# Mutating a nanobody against a head decoration protein

The target is a head decoration protein: MPLLDTLKYDNLFAGDFDVITEEITIDVSQTIKRGDVLKKTAGKFGRPAAVLITADVVVIASEDITTDGATTVKSIGYKTGWFNQFAMRFGGASTADDNHDILAEKAIYLTKTQKQ

The starting nanobody, numbered sequentially along its chain, is: QVQLVESGGGLVQAGGSLRLACIASGRTSDIKASAWFRQAPGKEREFVAAINLKIGFTYYGESVKGRFTISRDNAKNTVYLQMNRLKPEDTAVYFCAADRLANLPRLYFGEADFWGQGTQVTVSS

The predicted pose of the binder on its target:
């Protein structure tokens, strides 16, 4: 990859759409990277096991977090924004394309192209 | 089929205000996002503002941010553009657009499924 493309992968935000944040609790036994899609289960956020559905409550992880099997961690999640899909991870074997429309309805926008 | 009809254009003095309306008819339940664009003579079409119709998330072009407000009334299938502190540079034909995808970046890049015929806004000094 060219150096410019590598720098774009380090930049989660693809544009200047408004970013609304939420204080969240990260579930036990999670390995999370900034840009991961997180799904709420029983009041706590973790990586989804599969493609999202309309009923899911989701945020985008703001930071890297690893939790053990006993302790949860507080963090900040992004509820809206325009994100570089190459800086993100999705649940299970699902792809950005699989999750695109559901996330867009929640004002979480994925793109391959940064705003000019 | 969706049809979009703009209204509210006209002549206004610099510093004034106008409110545009875009009324959708037909299969309007398919529409998930809407936008306004404008085109001045001899210029390319410019993105003005967009709105996610379900949750009301908005995005504005840099030249209008802070002066224009996009809003919706879903019960009337209508999207509005409130234009304040108008400048001669705002003179253009304003087009309403609507899309079956909720993807505001798609609208920002000028892609939409449905377009109105436009309404003229002229701002005199």
């Amino acid at each position: 990859m060219p150096l410019l493309d590598t720098l774009k992968y380090d930049n989660l935000f693809a544009g200047d759409f408004d970013v609304i944040t939420e204080e969240i609790t990260i579930d036990v036994s999670q390995t999370i990277k900034r840009g991961d899609v997180l799904k709420k289960t029983a009041g706590k956020f973790g990586r989804p096991a599969a493609v999202l559905i309309t009923a899911d409550v989701v945020v985008i992880a703001s930071e890297d977090i690893t939790t053990d099997g006993a302790t949860t961690v507080k963090s900040i999640g992004y509820k809206t924004g325009w994100f570089n899909q190459f800086a993100m991870r999705f649940g299970g074997a699902s792809t950005a394309d699989d999750n695109h429309d559901i996330l867009a309805e929640k004002a979480i926008y994925l793109t391959k192209t940064q705003k000019q | 089929q969706v049809q979009l009809v703009e209204s509210g254009g006209g002549l206004v003095q610099a510093g004034g205000s106008l409110r545009l309306a875009c009324i959708a008819s037909g299969r309007t339940s398919d529409i998930k996002a809407s936008a306004w664009f404008r085109q001045a003579p001899g210029k390319e079409r410019e993105f003005v503002a967009a709105i996610n119709l379900k949750i009301g998330f908005t995005y504005y072009g840099e030249s209008v941010k802070g002066r224009f407000t996009i809003s919706r009334d879903n019960a009337k299938n209508t999207v509005y553009l409130q234009m304040n502190r108008l400048k001669p540079e705002d003179t253009a034909v304003y087009f309403c657009a609507a899309d079956r995808l909720a993807n505001l970046p798609r609208l920002y890049f000028g892609e939409a499924d449905f377009w109105g015929q436009g309404t003229q806004v002229t701002v005199s000094s």

Every structure and binding outcome here comes from computation, with nothing measured.

## Round 1: Leu101Ile

What happens when Leu101Ile reshapes a side chain in the binder's CDR3? Predicted affinity falls. Leucine only brushes target Asp101, yet with isoleucine the binder has no reliable modelled position. So faint a contact does not explain the loss.

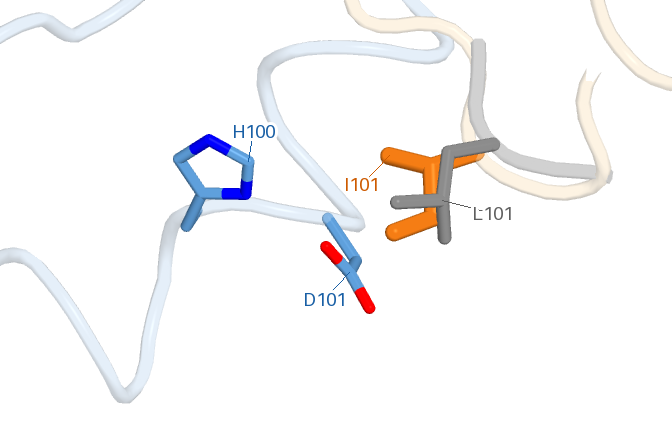
Leu101Ile near target His100 and Asp101, with the old side chain gray, the new one orange and target residues blue. Each close-up shows one of several predicted models, with close polar atoms joined by dashes; the text goes by what most predictions agree on, which may be fewer bonds.

## Round 2: Tyr59Asp

How does CDR2 respond to Tyr59Asp? Predicted affinity drops. The tyrosine hydrogen-bonds to target Asp16 and Lys115 and rests against Asp16 and Phe17, whereas the mutant's placement is uncertain. Aspartate probably lacks the reach, and may repel target Asp16.

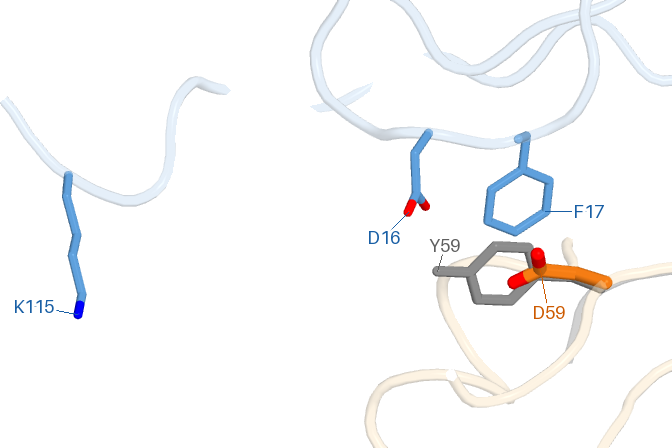
Tyr59Asp beside target Asp16, Phe17 and Lys115.

## Round 3: Pro105Ser

What does Pro105Ser do in CDR3? It lowers predicted affinity. Proline nestles against target Phe17, Trp82 and Tyr109, while serine yields no dependable complex. A small polar residue likely suits these aromatic rings poorly and may loosen the loop.

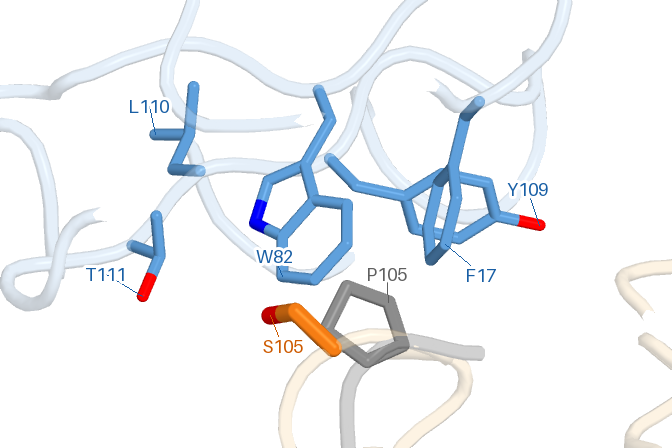
Pro105Ser among target Phe17, Trp82, Tyr109, Leu110 and Thr111.

## Round 4: Leu104Thr

And next door, with Leu104Thr? Predicted affinity falls sharply. Leucine lies against target Phe17 and Tyr109; with threonine, the docking becomes unclear. The shorter, more polar side chain presumably covers those rings less well.

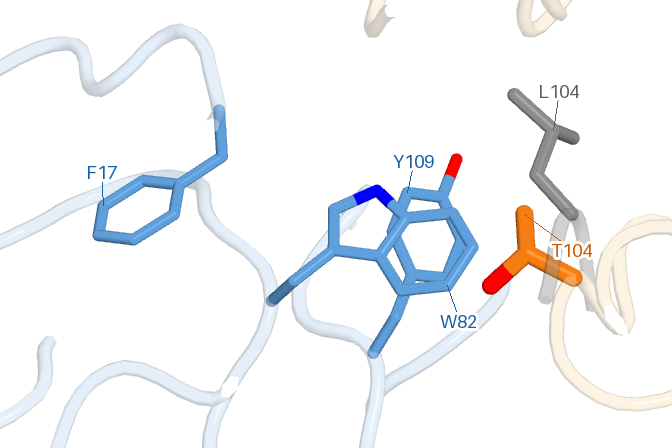
Leu104Thr with target Phe17, Trp82 and Tyr109.

## Round 5: Phe109Leu

What follows when Phe109Leu swaps one hydrophobic CDR3 residue for another? Computed affinity goes down. Phenylalanine leans on target Trp82, and the leucine variant cannot be placed confidently. A flat ring may fit against tryptophan better than a branched chain.

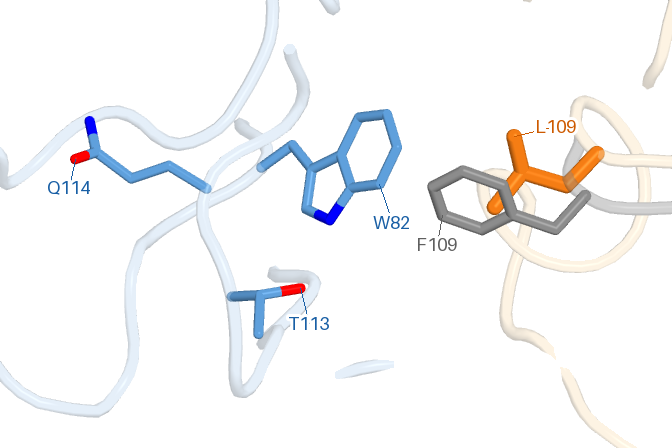
Phe109Leu near target Trp82, Thr113 and Gln114.

## Round 6: Pro105Glu

How does a charge fare in CDR3, with Pro105Glu? Predicted affinity falls steeply. Proline's contacts with target Phe17, Trp82 and Tyr109 give way to an uncertain complex. The loss exceeds serine's, plausibly because burying a charge costs more than burying a hydroxyl.

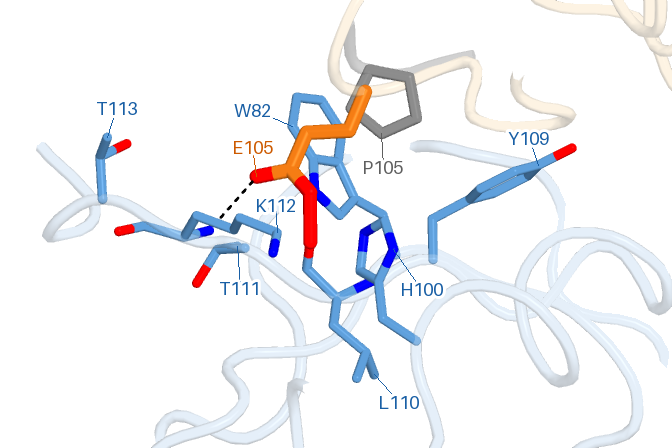
Pro105Glu with target residues including Trp82, His100, Tyr109 and Thr111.

## Round 7: Asn52Asp

What about a charge in CDR2, with Asn52Asp? Predicted affinity rises, and this becomes the working design. Asparagine only grazes target Ala104, Glu105, Ala107 and Tyr109, while aspartate accepts a hydrogen bond from Tyr109, which may account for the gain.

Elsewhere, binder Phe109 gains contact with target Thr113 and Lys115. Binder Lys32 loses its salt bridge to target Glu105, and binder Phe57 leaves target Asp18 and Thr80.

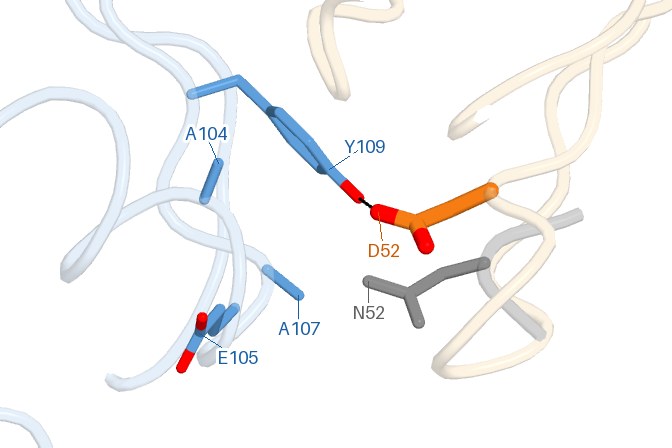
Asn52Asp beside target Ala104, Glu105, Ala107 and Tyr109.

## Round 8: Phe57Glu

Where does another CDR2 acid, Phe57Glu, lead? To a large fall in predicted affinity. Phenylalanine covers target Phe17, Ala107 and Tyr109, and glutamate leaves no trustworthy arrangement. This mostly nonpolar patch probably offers a carboxylate little in return for shedding water.

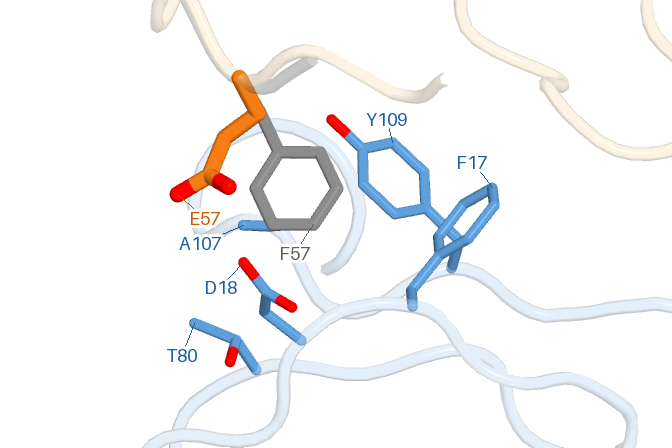
Phe57Glu laid onto the earlier design's pose, near target Phe17, Asp18, Thr80, Ala107 and Tyr109.

## Round 9: Ala33Ser

Does Ala33Ser in CDR1 make a difference? Predicted affinity stays about level, and the working design keeps alanine. Neither residue touches the target consistently, so the added hydroxyl seems to have no partner there.

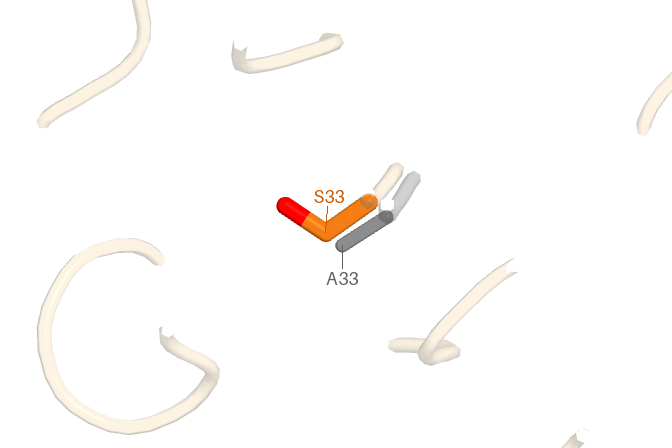
Ala33Ser, with no target residue close enough to draw.

## Round 10: Asp52Leu

What if Asp52Leu makes this CDR2 site hydrophobic? Modelled affinity plunges. Leucine cannot make aspartate's hydrogen bond to target Tyr109, and the complex becomes doubtful. Since asparagine is tolerated without that bond, leucine's bulk or lack of polarity probably matters too.

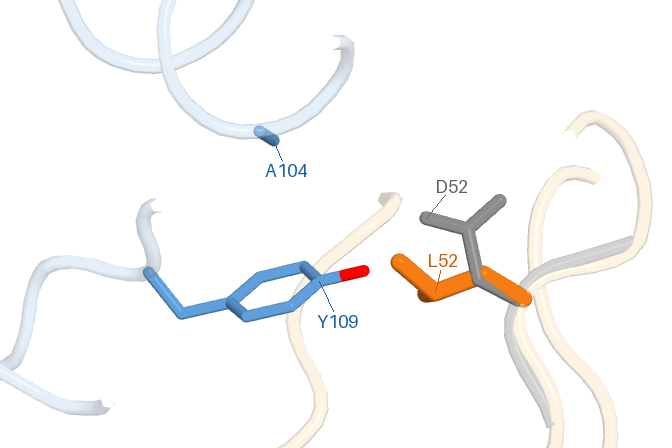
Asp52Leu overlaid on the earlier design's pose, beside target Ala104 and Tyr109.

## Round 11: Phe109Leu

How does Phe109Leu fare now that the binder carries Asp52? Predicted affinity falls a long way. Here phenylalanine meets target Trp82, Thr113, Gln114 and Lys115, and leucine again gives no reliable placement. The ring's broader footprint may explain why replacing it costs more than before.

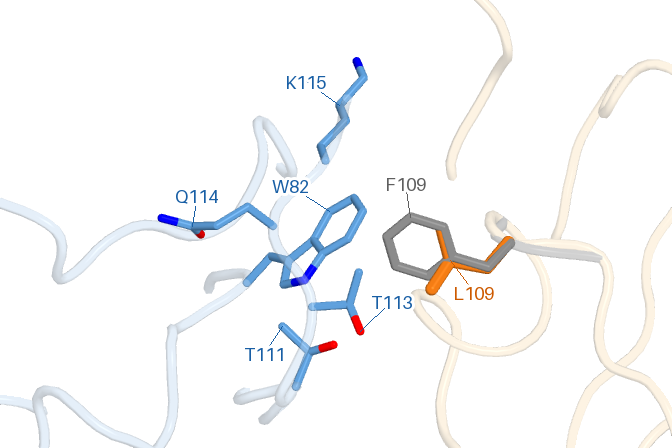
Phe109Leu laid onto the earlier design's pose, with target Trp82, Thr111, Thr113, Gln114 and Lys115.

## Round 12: Tyr59Phe

What comes of removing a CDR2 hydroxyl through Tyr59Phe? Predicted affinity declines. Phenylalanine keeps the ring but cannot form tyrosine's hydrogen bonds to target Asp16 and Lys115, and its binding geometry is uncertain. Together with Tyr59Asp, this suggests the site needs a hydroxyl held at the ring's full reach.

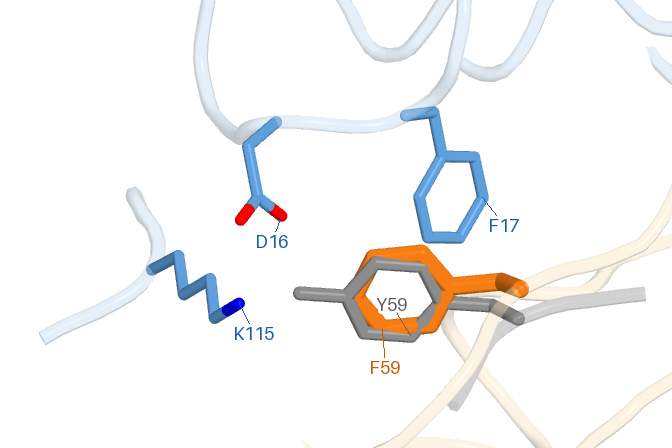
Tyr59Phe next to target Asp16, Phe17 and Lys115.

## Round 13: Tyr108Gln

How does CDR3 take Tyr108Gln? There is a steep drop in predicted affinity. Tyrosine sits against target Trp82 and Lys115, while the glutamine variant finds no convincing position. A flexible amide likely cannot replace the ring's broad face.

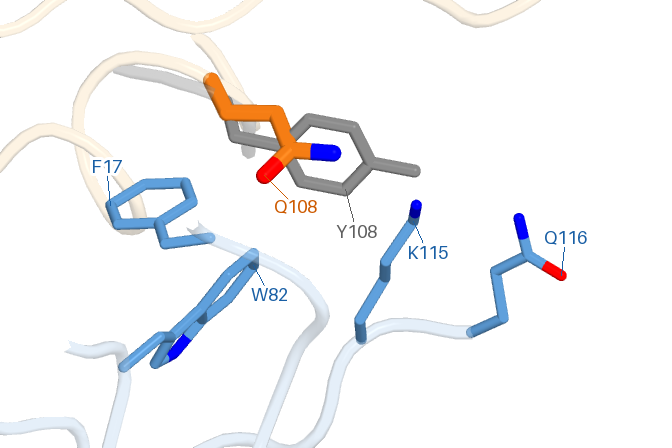
Tyr108Gln overlaid on the earlier design's pose, near target Phe17, Trp82, Lys115 and Gln116.

## Round 14: Ile55Met

What does an unbranched chain do in CDR2, with Ile55Met? Predicted affinity rises greatly, and the mutation joins Asn52Asp in the working design. Isoleucine presses on target Glu105 and Ala107, whereas methionine merely skims Glu105.

Binder Tyr59 gains contact with target Trp82. Meanwhile, target Tyr109 loses its hydrogen bond to binder Asp52 and its packing with binder Phe57, and the salt bridge from binder Lys54 to target Glu105 disappears. Flexible methionine may let the loop settle differently, but the contacts do not readily explain so large a gain.

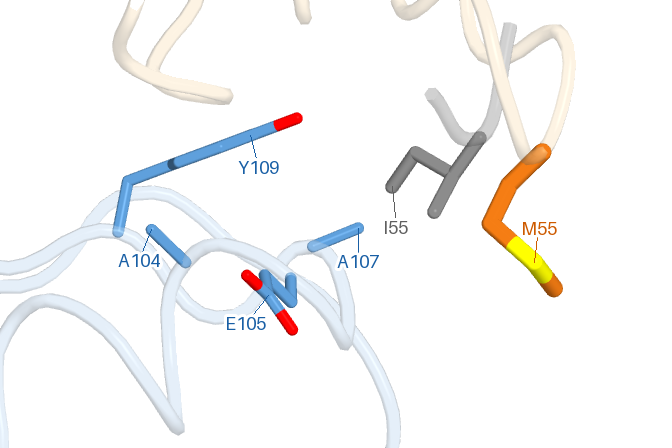
Ile55Met with target Ala104, Glu105, Ala107 and Tyr109.

## Round 15: Thr58Ile

And Thr58Ile, further along CDR2? Predicted affinity is essentially unchanged, so threonine stays. Both residues make only glancing contact with target Phe17, which suggests that polarity matters little here.

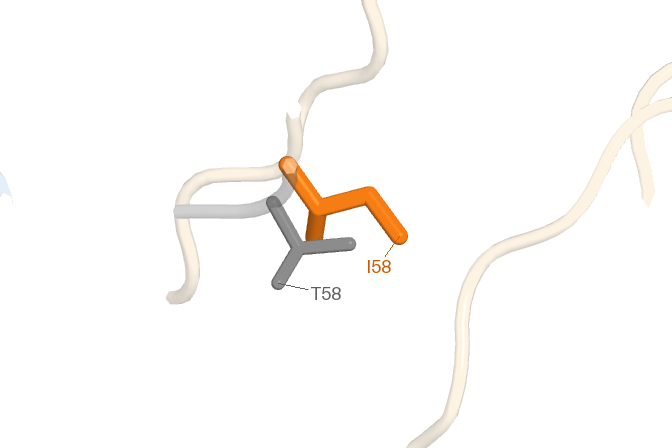
Thr58Ile, with no target residue near enough to be shown.

## Round 16: Ala102His

What happens when Ala102His enlarges a CDR3 side chain? Predicted affinity falls heavily. Alanine lightly touches target Ala104 and Tyr109, and histidine adds only faint contacts with target His100 and Glu105. The ring may be too bulky here, a cost apparently not offset by binder Lys54 regaining its salt bridge to target Glu105.

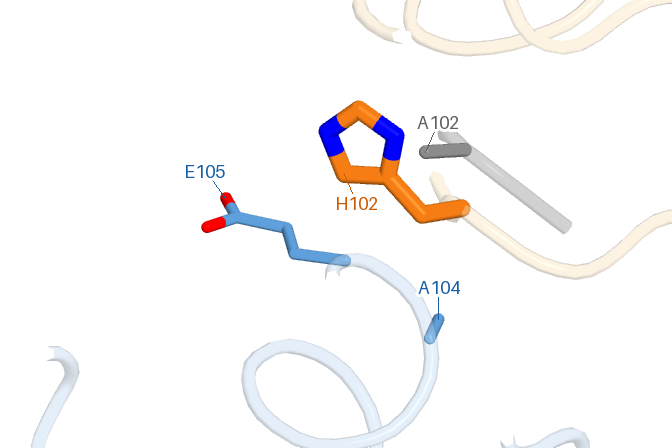
Ala102His beside target Ala104 and Glu105.

## Round 17: Leu101Ser

What happens when Leu101Ser shrinks its neighbor? Predicted affinity rises sharply, and serine enters the working design. Leucine grazes target Asp101, serine grazes both His100 and Asp101, and binder Ala102 now settles against target Ala104. Given the loss with isoleucine, a small polar residue may suit this polar edge better than a bulky hydrophobic one.

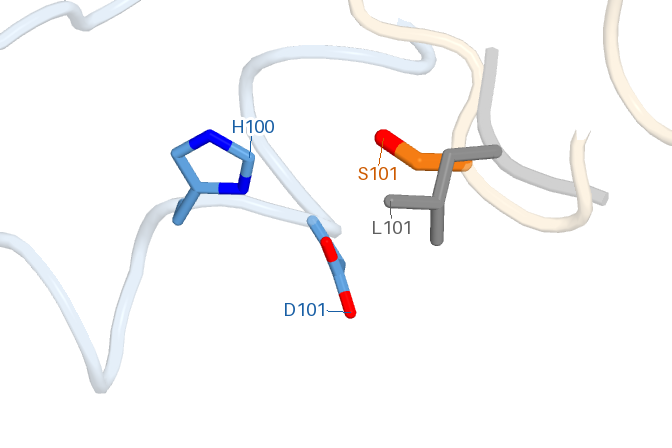
Leu101Ser near target His100 and Asp101.

## The design with Asn52Asp, Ile55Met and Leu101Ser

The best design carries these three mutations, and its predicted affinity is far above that of the starting nanobody, with a confidently modelled interface.

Its sequence is: QVQLVESGGGLVQAGGSLRLACIASGRTSDIKASAWFRQAPGKEREFVAAIDLKMGFTYYGESVKGRFTISRDNAKNTVYLQMNRLKPEDTAVYFCAADRSANLPRLYFGEADFWGQGTQVTVSS

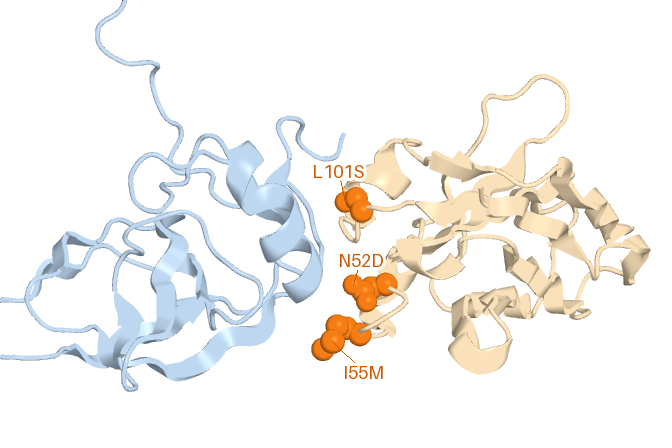
The final complex, with the target pale blue, the binder pale orange, and Asn52Asp, Ile55Met and Leu101Ser as orange spheres.

## What does this target want from a binder?

The predictions favor hydrophobic and aromatic cover for target Phe17, Trp82 and Tyr109. The binder supplies it through rings at Phe57, Tyr108 and Phe109, together with nonpolar Leu104 and Pro105. Binder Tyr59 adds both a ring and hydrogen bonds to target Asp16 and Lys115. In the final model, binder Asn103 also hydrogen-bonds to target His100 and the Leu110 backbone, and binder Lys32 and Glu62 form salt bridges with target Glu105 and Lys115 respectively, though no round tests these three binder positions.

Around that core, the predictions prefer a binder with aspartate at 52, flexible methionine at 55, small polar serine at 101 and compact alanine at 102. They disfavor acids at 57, 59 and 105, polar replacements at 104, 105 and 108, and loss of the hydroxyl at 59 or the ring at 109. They also argue against branched hydrophobic residues at 52 and 101, and against the added bulk of histidine at 102.